A nanobody against a putative Se/S carrier protein-like domain

The surface this nanobody covers combines one face of a helix, a neighbouring strand, and a loop that carries a serine, an asparagine, a cysteine and a glycine in succession. It belongs to a putative Se/S carrier protein-like domain-containing protein from Bacillota.

Target sequence: MNLDSYYVATFYSTNYALKCEKILKTKNLNIKLIPVPRQVSSNCGLAARFSPECLSIFLDLCKEGTIEVEGVYSVEKDGKSLTFTELDLT

Starting nanobody: QVQLQESGGGLVQAGGSLRLSCKASGITVSRNLMTWYRQAPGKERELVALIDNAGTTYTVDSVKGRFTISRDNVQNTVYLEMNNLKPEDTAVYYCNAWDNSRKEHYWGQGTQVTVSS

Predicted starting complex, target first:
């Protein structure tokens, strides 16, 4: 079975999203700012999407305080459905 | 009922200018995140520019220095001033409003921008 998967980070406000994008671009990490998906709850209308190979580095940046996120979700596509699972960042 | 209506698209030659408008009703542009996205055929929708409730503006690197987002709070309208247009700017441009109280996006129908070489 082929499953498409990616990650979505949510932010407390626009400024957090823009700071995150700037920092990740200086580190040559591929992210895309997208409209926050309706399946997640967020205080900001922007989210960041990134691929699984970026996850470890992304989480390290969150843990060291370099970027600050509201939440991070794994997204799995199974046929026509998307399943969002919030990651425990603690 | 929230409605967004884009206008101002069209066909222009490379190097030309266009001004897009997004007139909103049922939502106040000065109180919400307002964003322009674009989508070229066969490509994913991508962020172009935004203006938030604090007046913060942002444009993506590919259009920085060429595109400017602004708003008119009296007319409840957001603008995208596009200068020095390039063929790679060809896309349907969409206005988006994020209503934080409802946790919902609202989209306009889009306006086509076509830049000929």
């Amino acid at each position: 079975m082929n499953l498409d998967s990616y990650y979505v980070a949510t932010f407390y406000s626009t400024n957090y999203a823009l700071k995150c994008e700037k920092i990740l671009k200086t580190k040559n990490l591929n992210i895309k700012l997208i409209p926050v998906p309706r399946q997640v709850s967020s205080n900001c209308g922007l989210a960041a999407r990134f691929s699984p190979e970026c996850l470890s580095i992304f989480l390290d940046l969150c843990k060291e305080g370099t970027i600050e996120v509201e939440g991070v979700y794994s997204v799995e596509k199974d046929g026509k459905s998307l399943t969002f699972t919030e990651l425990d960042l603690t | 009922q929230v409605q967004l209506q884009e206008s101002g698209g069209g066909l222009v030659q490379a190097g030309g200018s266009l001004r897009l408008s997004c007139k909103a009703s049922g939502i106040t542009v000065s109180r919400n995140l307002m964003t322009w996205y674009r989508q070229a055929p066969g490509k994913e929708r991508e962020l172009v520019a935004l203006i938030d409730n604090a007046g913060t503006t942002y444009t993506v690197d590919s259009v920085k220095g060429r595109f400017t987002i602004s708003r008119d709070n009296v007319q409840n309208t957001v603008y995208l001033e596009m200068n020095n247009l390039k063929p790679e700017d060809t896309a349907v441009y969409y206005c988006n409003a994020w209503d934080n109280s409802r946790k919902e996006h609202y989209w306009g129908q889009g306006t086509q921008v076509t830049v000929s070489s």

Residues are numbered sequentially along each chain, without an antibody numbering scheme. At the start, the binder's CDR2 meets the target helix at Thr14, Leu18 and Glu21, while CDR3 covers target Pro35, Val36 and the loop from Ser42 to Gly45. Framework residues lie along the strand. All structures and binding outcomes here are computational estimates, and none has been measured.

1. L33P, compared with the starting design, is predicted to reduce affinity sharply. Binder Leu33, in CDR1, rests against target Gly45, and with proline the model finds no reliable binding arrangement. Proline removes a backbone NH and restricts the chain, so it may distort this part of the binder.

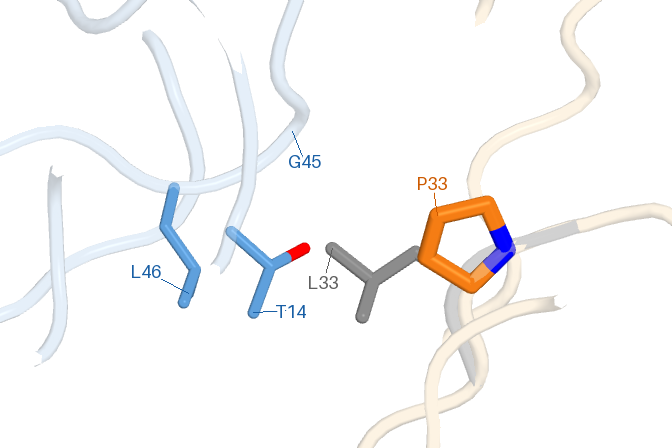
L33P overlaid on the earlier pose near target Thr14, Gly45 and Leu46, with the old side chain gray, the new one orange and target residues blue. Dashes in these pictures mark polar contacts in a single prediction; some don't hold up in repeat predictions, and the text doesn't count them.

2. With L33W, the binder is expected to hold the target about as firmly as before. The indole keeps the contact with target Gly45 and also reaches Ser13, Thr14 and Cys44. There seems to be room for a large side chain but little reward for filling it, and the starting design remains the running best.

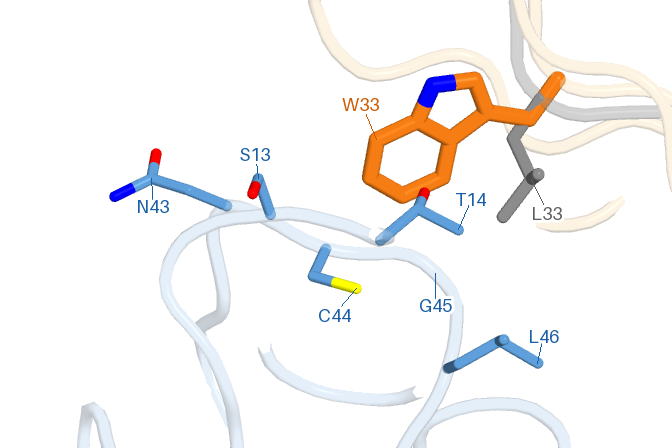
L33W beside target Ser13, Thr14, Cys44 and Gly45.

3. The variant combining Y58G, W98E, K103S and H105N is computed to be strongly destabilizing for binding. It removes the tyrosine that hydrogen-bonds to target Glu21, the tryptophan covering Val36, Cys44 and Gly45, the lysine bonded to Ser42 and Asn43, and the histidine against Pro35. No dependable complex emerges. Losing three rings is a plausible cause, though no single mutation can be blamed.

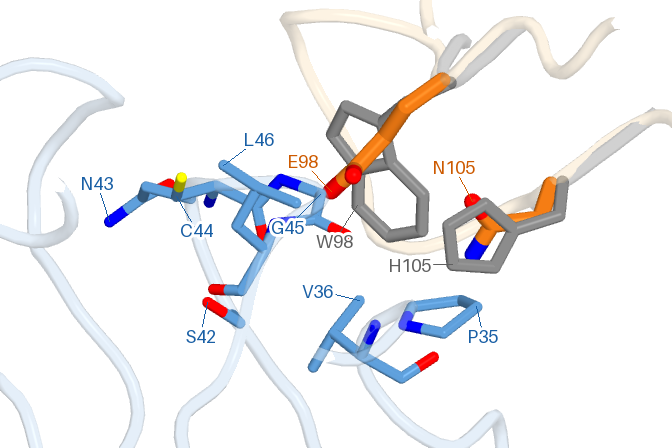
W98E and H105N overlaid on the earlier pose, near target Pro35, Val36, Cys44 and Gly45.

4. After L33S, L50W, Y58L and K103D, predicted binding is greatly reduced, and the binder's placement becomes uncertain. Leucine cannot replace the hydrogen bond from binder Tyr58 to target Glu21, and tryptophan may crowd the space that binder Leu50 fills against target Thr14 and Leu46. The other two mutations alter side chains facing the target loop and could also contribute.

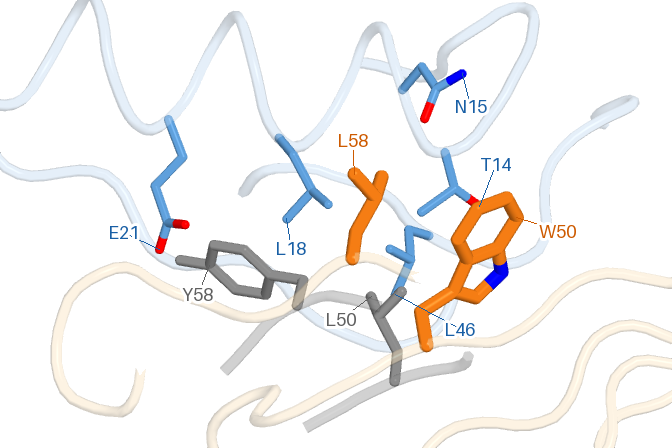
Y58L and L50W with target Thr14, Leu18, Glu21 and Leu46.

5. Together, D52S, N100S, K103P and H105K render the modelled binder far less potent at binding. In the running best, Asp52 lies against target Thr14, Asn100 grazes the target loop, and Lys103 and His105 hydrogen-bond to the target backbone. The variant has no well-defined docking position. Proline may reshape CDR3, and lysine lacks histidine's flat packing face, but these effects cannot be separated.

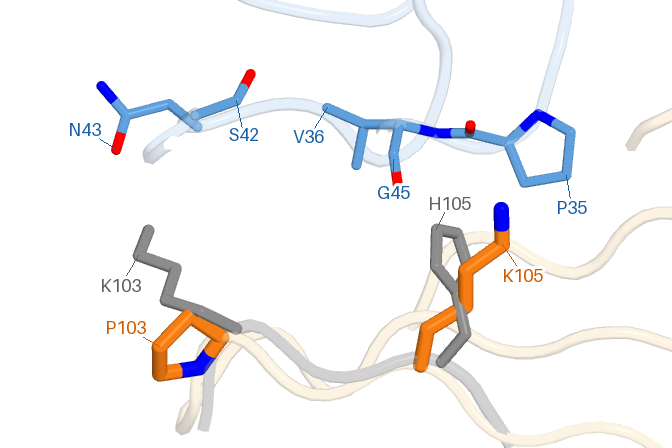
H105K and K103P overlaid on the earlier pose, near target Pro35, Val36, Ser42 and Asn43.

6. D52F, compared with the running best, is predicted to reduce affinity. The new CDR2 ring touches target Leu18 as well as Thr14, and binder His105 gains a hydrogen bond to the backbone of target Gly45. However, binder Leu33, Leu50 and Lys103 lose their respective contacts with target Gly45, Leu46 and Asn43. Extra bulk at the helix may disturb the fit elsewhere.

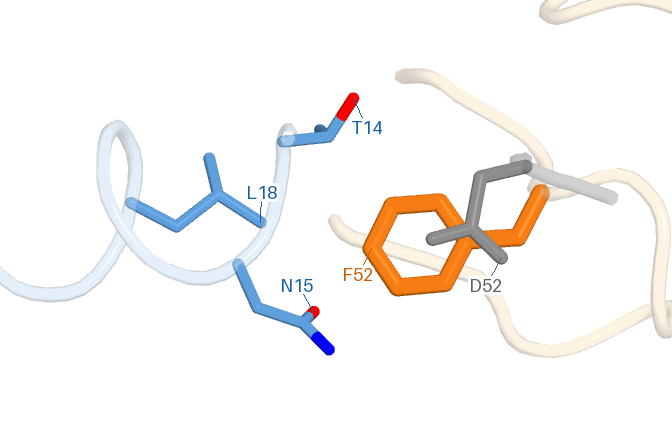
D52F beside target Thr14, Asn15 and Leu18.

7. With N53S, T57L, K103R and H105Y, the binder is expected to hold the target more firmly. In CDR3, Arg103 keeps the hydrogen bonds to target Ser42 and Asn43 and adds packing against Asn43, while Tyr105 keeps histidine's contacts and adds a bond to the backbone of target Gly45. Binder positions 53 and 57 make no lasting contact before or after, but nearby Thr56 gains a hydrogen bond to target Asn15, and binder Leu50 leaves target Leu46. The gain belongs to the set, and all four mutations are carried forward.

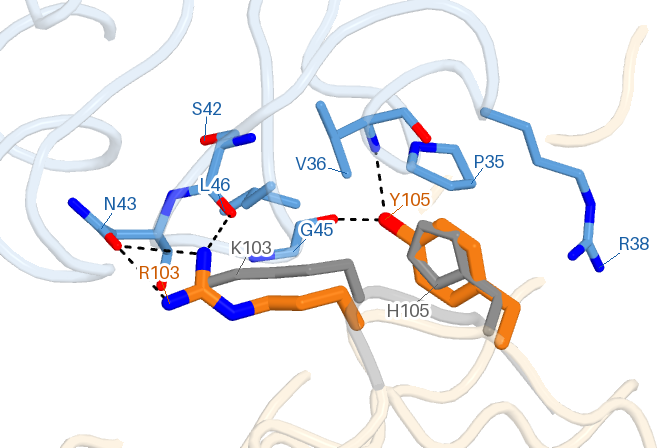
H105Y and K103R with target Pro35, Val36, Ser42, Asn43 and Gly45.

8. The variant carrying L33Q, D52N, Y58R and Y105S is computed to be strongly destabilizing for binding, and it cannot be placed reliably. Binder Tyr58 had covered target Leu18 and Leu33, and binder Tyr105 had covered target Pro35, Val36 and Gly45. Arginine and serine are probably poor substitutes on these largely nonpolar patches, although the other mutations may share the cost.

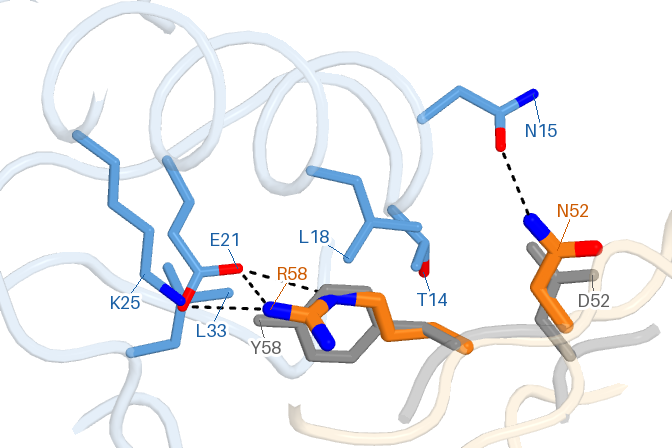
Y58R and D52N with target Thr14, Leu18, Glu21 and Leu33.

9. Predicted binding improves after R103T, which enters the running best. Threonine only brushes target Ser42, giving up arginine's hydrogen bonds to Ser42 and Asn43. Binder Thr56 also loses its bond to target Asn15, and binder Tyr105 its contacts with target Gly45. The contacts do not explain this gain.

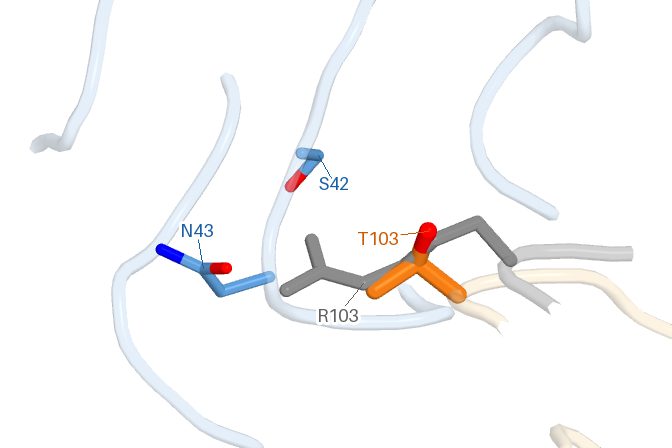
R103T beside target Ser42 and Asn43.

10. W98L renders the binder far less potent at binding in the model. Trp98, in CDR3, spans target Val36, Cys44 and Gly45, whereas leucine reaches only Gly45. Binder Tyr58 also loses touch with target Leu33. Glycine leaves the backbone exposed, and a broad, flat indole probably covers such a surface better than a short, branched side chain.

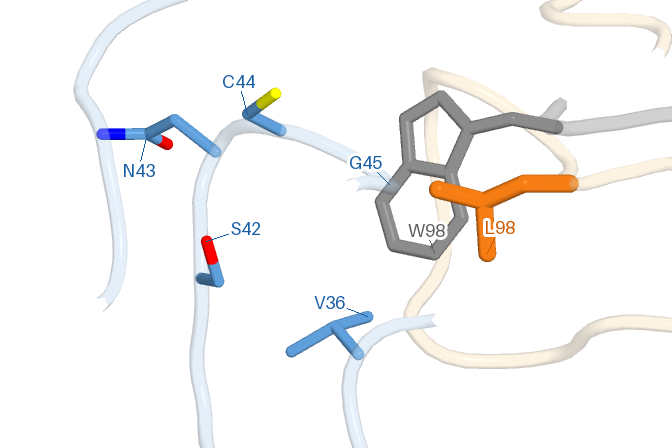
W98L against target Val36, Cys44 and Gly45.

11. L50F, W98Y, T103Y and E104V, compared with the running best, are predicted to reduce affinity. Phe50 and Tyr98 retain their predecessors' packing partners, Tyr98 adds a hydrogen bond to the backbone of target Ser42, and Tyr103 lies against target Ser41 and Ser42. Target Thr14 gains contacts too. Against this, Val104 loses a glancing contact with target Arg38, and binder Tyr58 parts from target Leu33. The contacts give no clear reason for the decline.

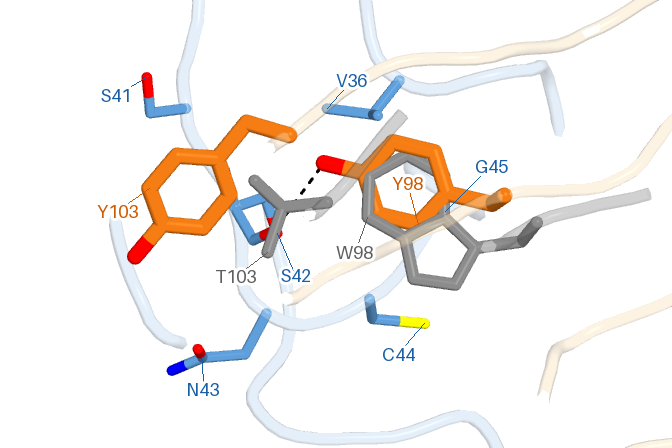
W98Y and T103Y with target Val36, Ser41, Ser42, Cys44 and Gly45.

12. With L33S, L50I, W98Y and Y105V, the binder is expected to hold the target much less firmly, and no convincing complex forms. Valine removes the ring lying against target Pro35, Val36 and Arg38, while the side chains at binder positions 33 and 98 shrink and that at 50 changes its branching. The packing losses may be cumulative.

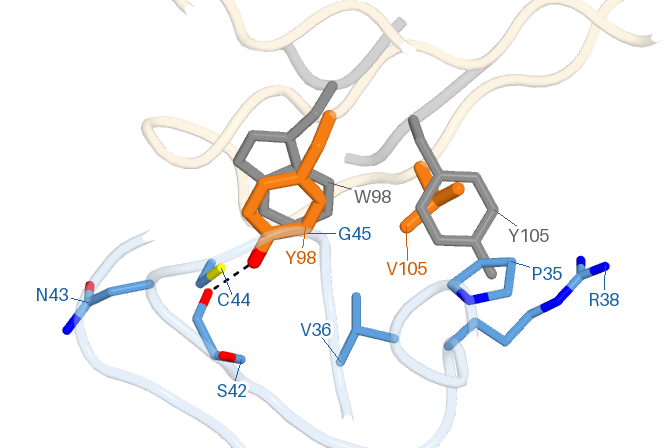
W98Y and Y105V with target Pro35, Val36, Arg38, Cys44 and Gly45.

13. The single mutation L50N is computed to be strongly destabilizing for binding. Leu50, in CDR2, sits among target Thr14, Leu18 and Leu46, and with asparagine the binder has no assured position. The two side chains are similar in size, so the likely problem is a polar amide on a mostly hydrophobic patch.

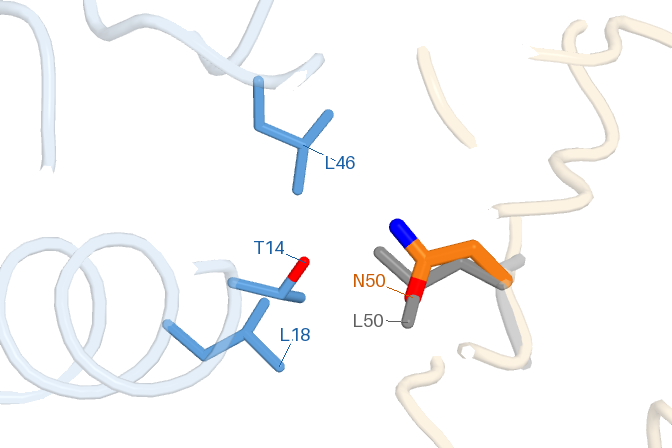
L50N among target Thr14, Leu18 and Leu46.

14. Predicted binding is essentially unchanged after E104S, which is not carried forward. Glu104, in CDR3, only skims target Arg38, and serine makes no persistent contact, suggesting that this charge contributes little. Binder Tyr58 again loses its contact with target Leu33, here without evident cost.

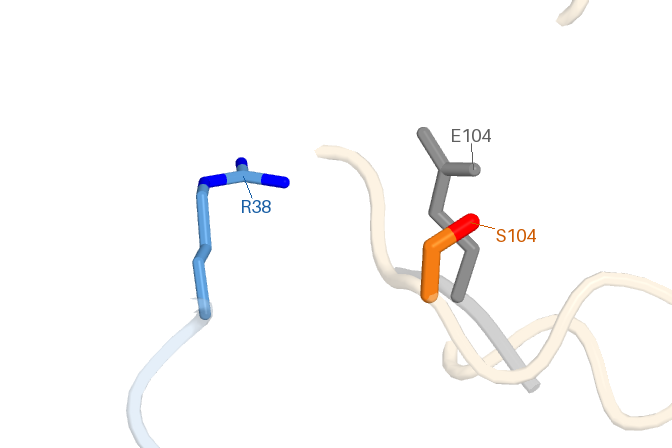
E104S near target Arg38.

15. Y105H renders the modelled binder more potent at binding, and this return to the original residue joins the running best. Histidine keeps the packing against target Pro35 and Val36 and the hydrogen bond to the Val36 backbone. It gives up target Arg38 but regains both packing and a backbone hydrogen bond at Gly45. With threonine at binder position 103, the smaller ring may settle more easily against the loop.

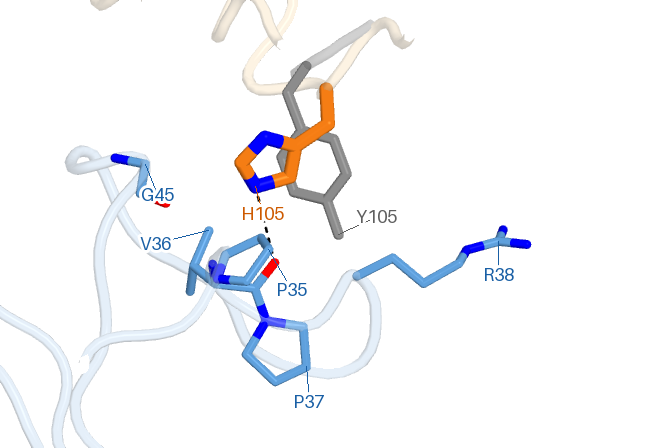
Y105H with target Pro35, Val36, Arg38 and Gly45.

16. T56L, compared with the running best, is predicted to reduce affinity sharply. Thr56, in CDR2, by now has its hydrogen bond to target Asn15 back, a bond that a leucine side chain cannot make. The binder docks differently, with Leu56 against target Ser5, Tyr7, Ser74 and Glu76. This probably reflects a disrupted original fit more than a useful second site.

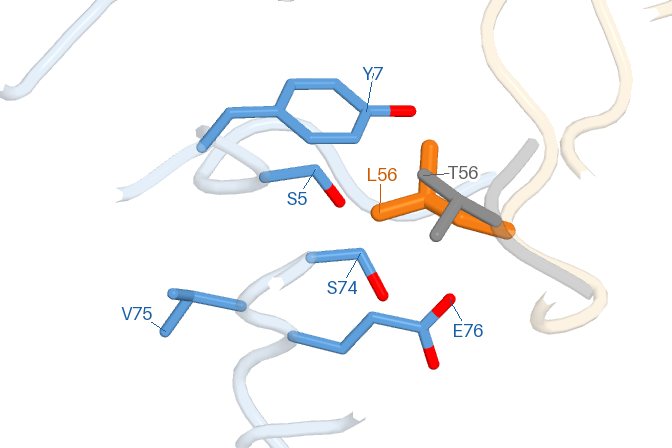
T56L, with the old binder overlaid on the new pose, near target Ser5, Tyr7, Ser74 and Glu76.

The best design overall is variant 15, which differs from the start by N53S, T57L and K103T. It is predicted to bind far better than the starting nanobody, with a confidently modelled interface.

Final sequence: QVQLQESGGGLVQAGGSLRLSCKASGITVSRNLMTWYRQAPGKERELVALIDSAGTLYTVDSVKGRFTISRDNVQNTVYLEMNNLKPEDTAVYYCNAWDNSRTEHYWGQGTQVTVSS

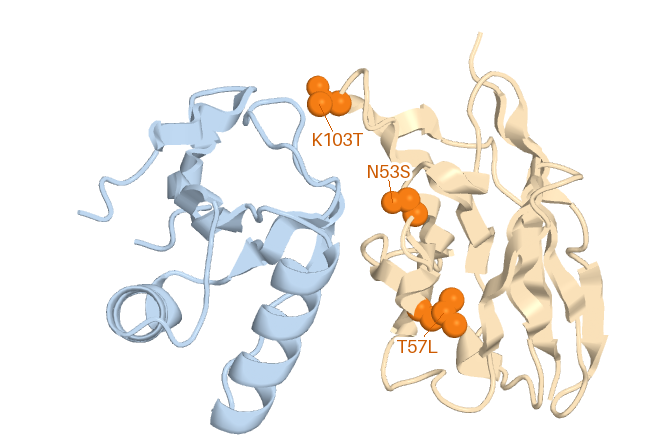
The final complex, with the target pale blue, the binder pale orange and the side chains changed by N53S, T57L and K103T as orange spheres.

The predictions favor a binder that lays flat rings across target Pro35, Val36, Cys44 and Gly45, with tryptophan at position 98 and, in the final setting, histidine at 105. At the helix they favor hydrophobic Leu50, Asp52 over phenylalanine, and a Thr56 able to bond to target Asn15. Binder Tyr58 supplies both packing and a hydrogen bond to target Glu21, though it is never mutated alone. Threonine is preferred to arginine at 103, while the separate contributions of Ser53 and Leu57 are unknown.

The unmutated framework completes the modelled interface. Its Tyr37 and Trp107 meet target Pro35, Leu47 meets target Leu33, Glu44 pairs with target Lys32 and Arg49, and Asp61 pairs with target Lys25. The predictions argue against proline at binder position 33, a polar amide at 50, leucine at 56 or 98, and stripping several interface rings at once. Added contacts alone are no assurance of a gain in predicted affinity.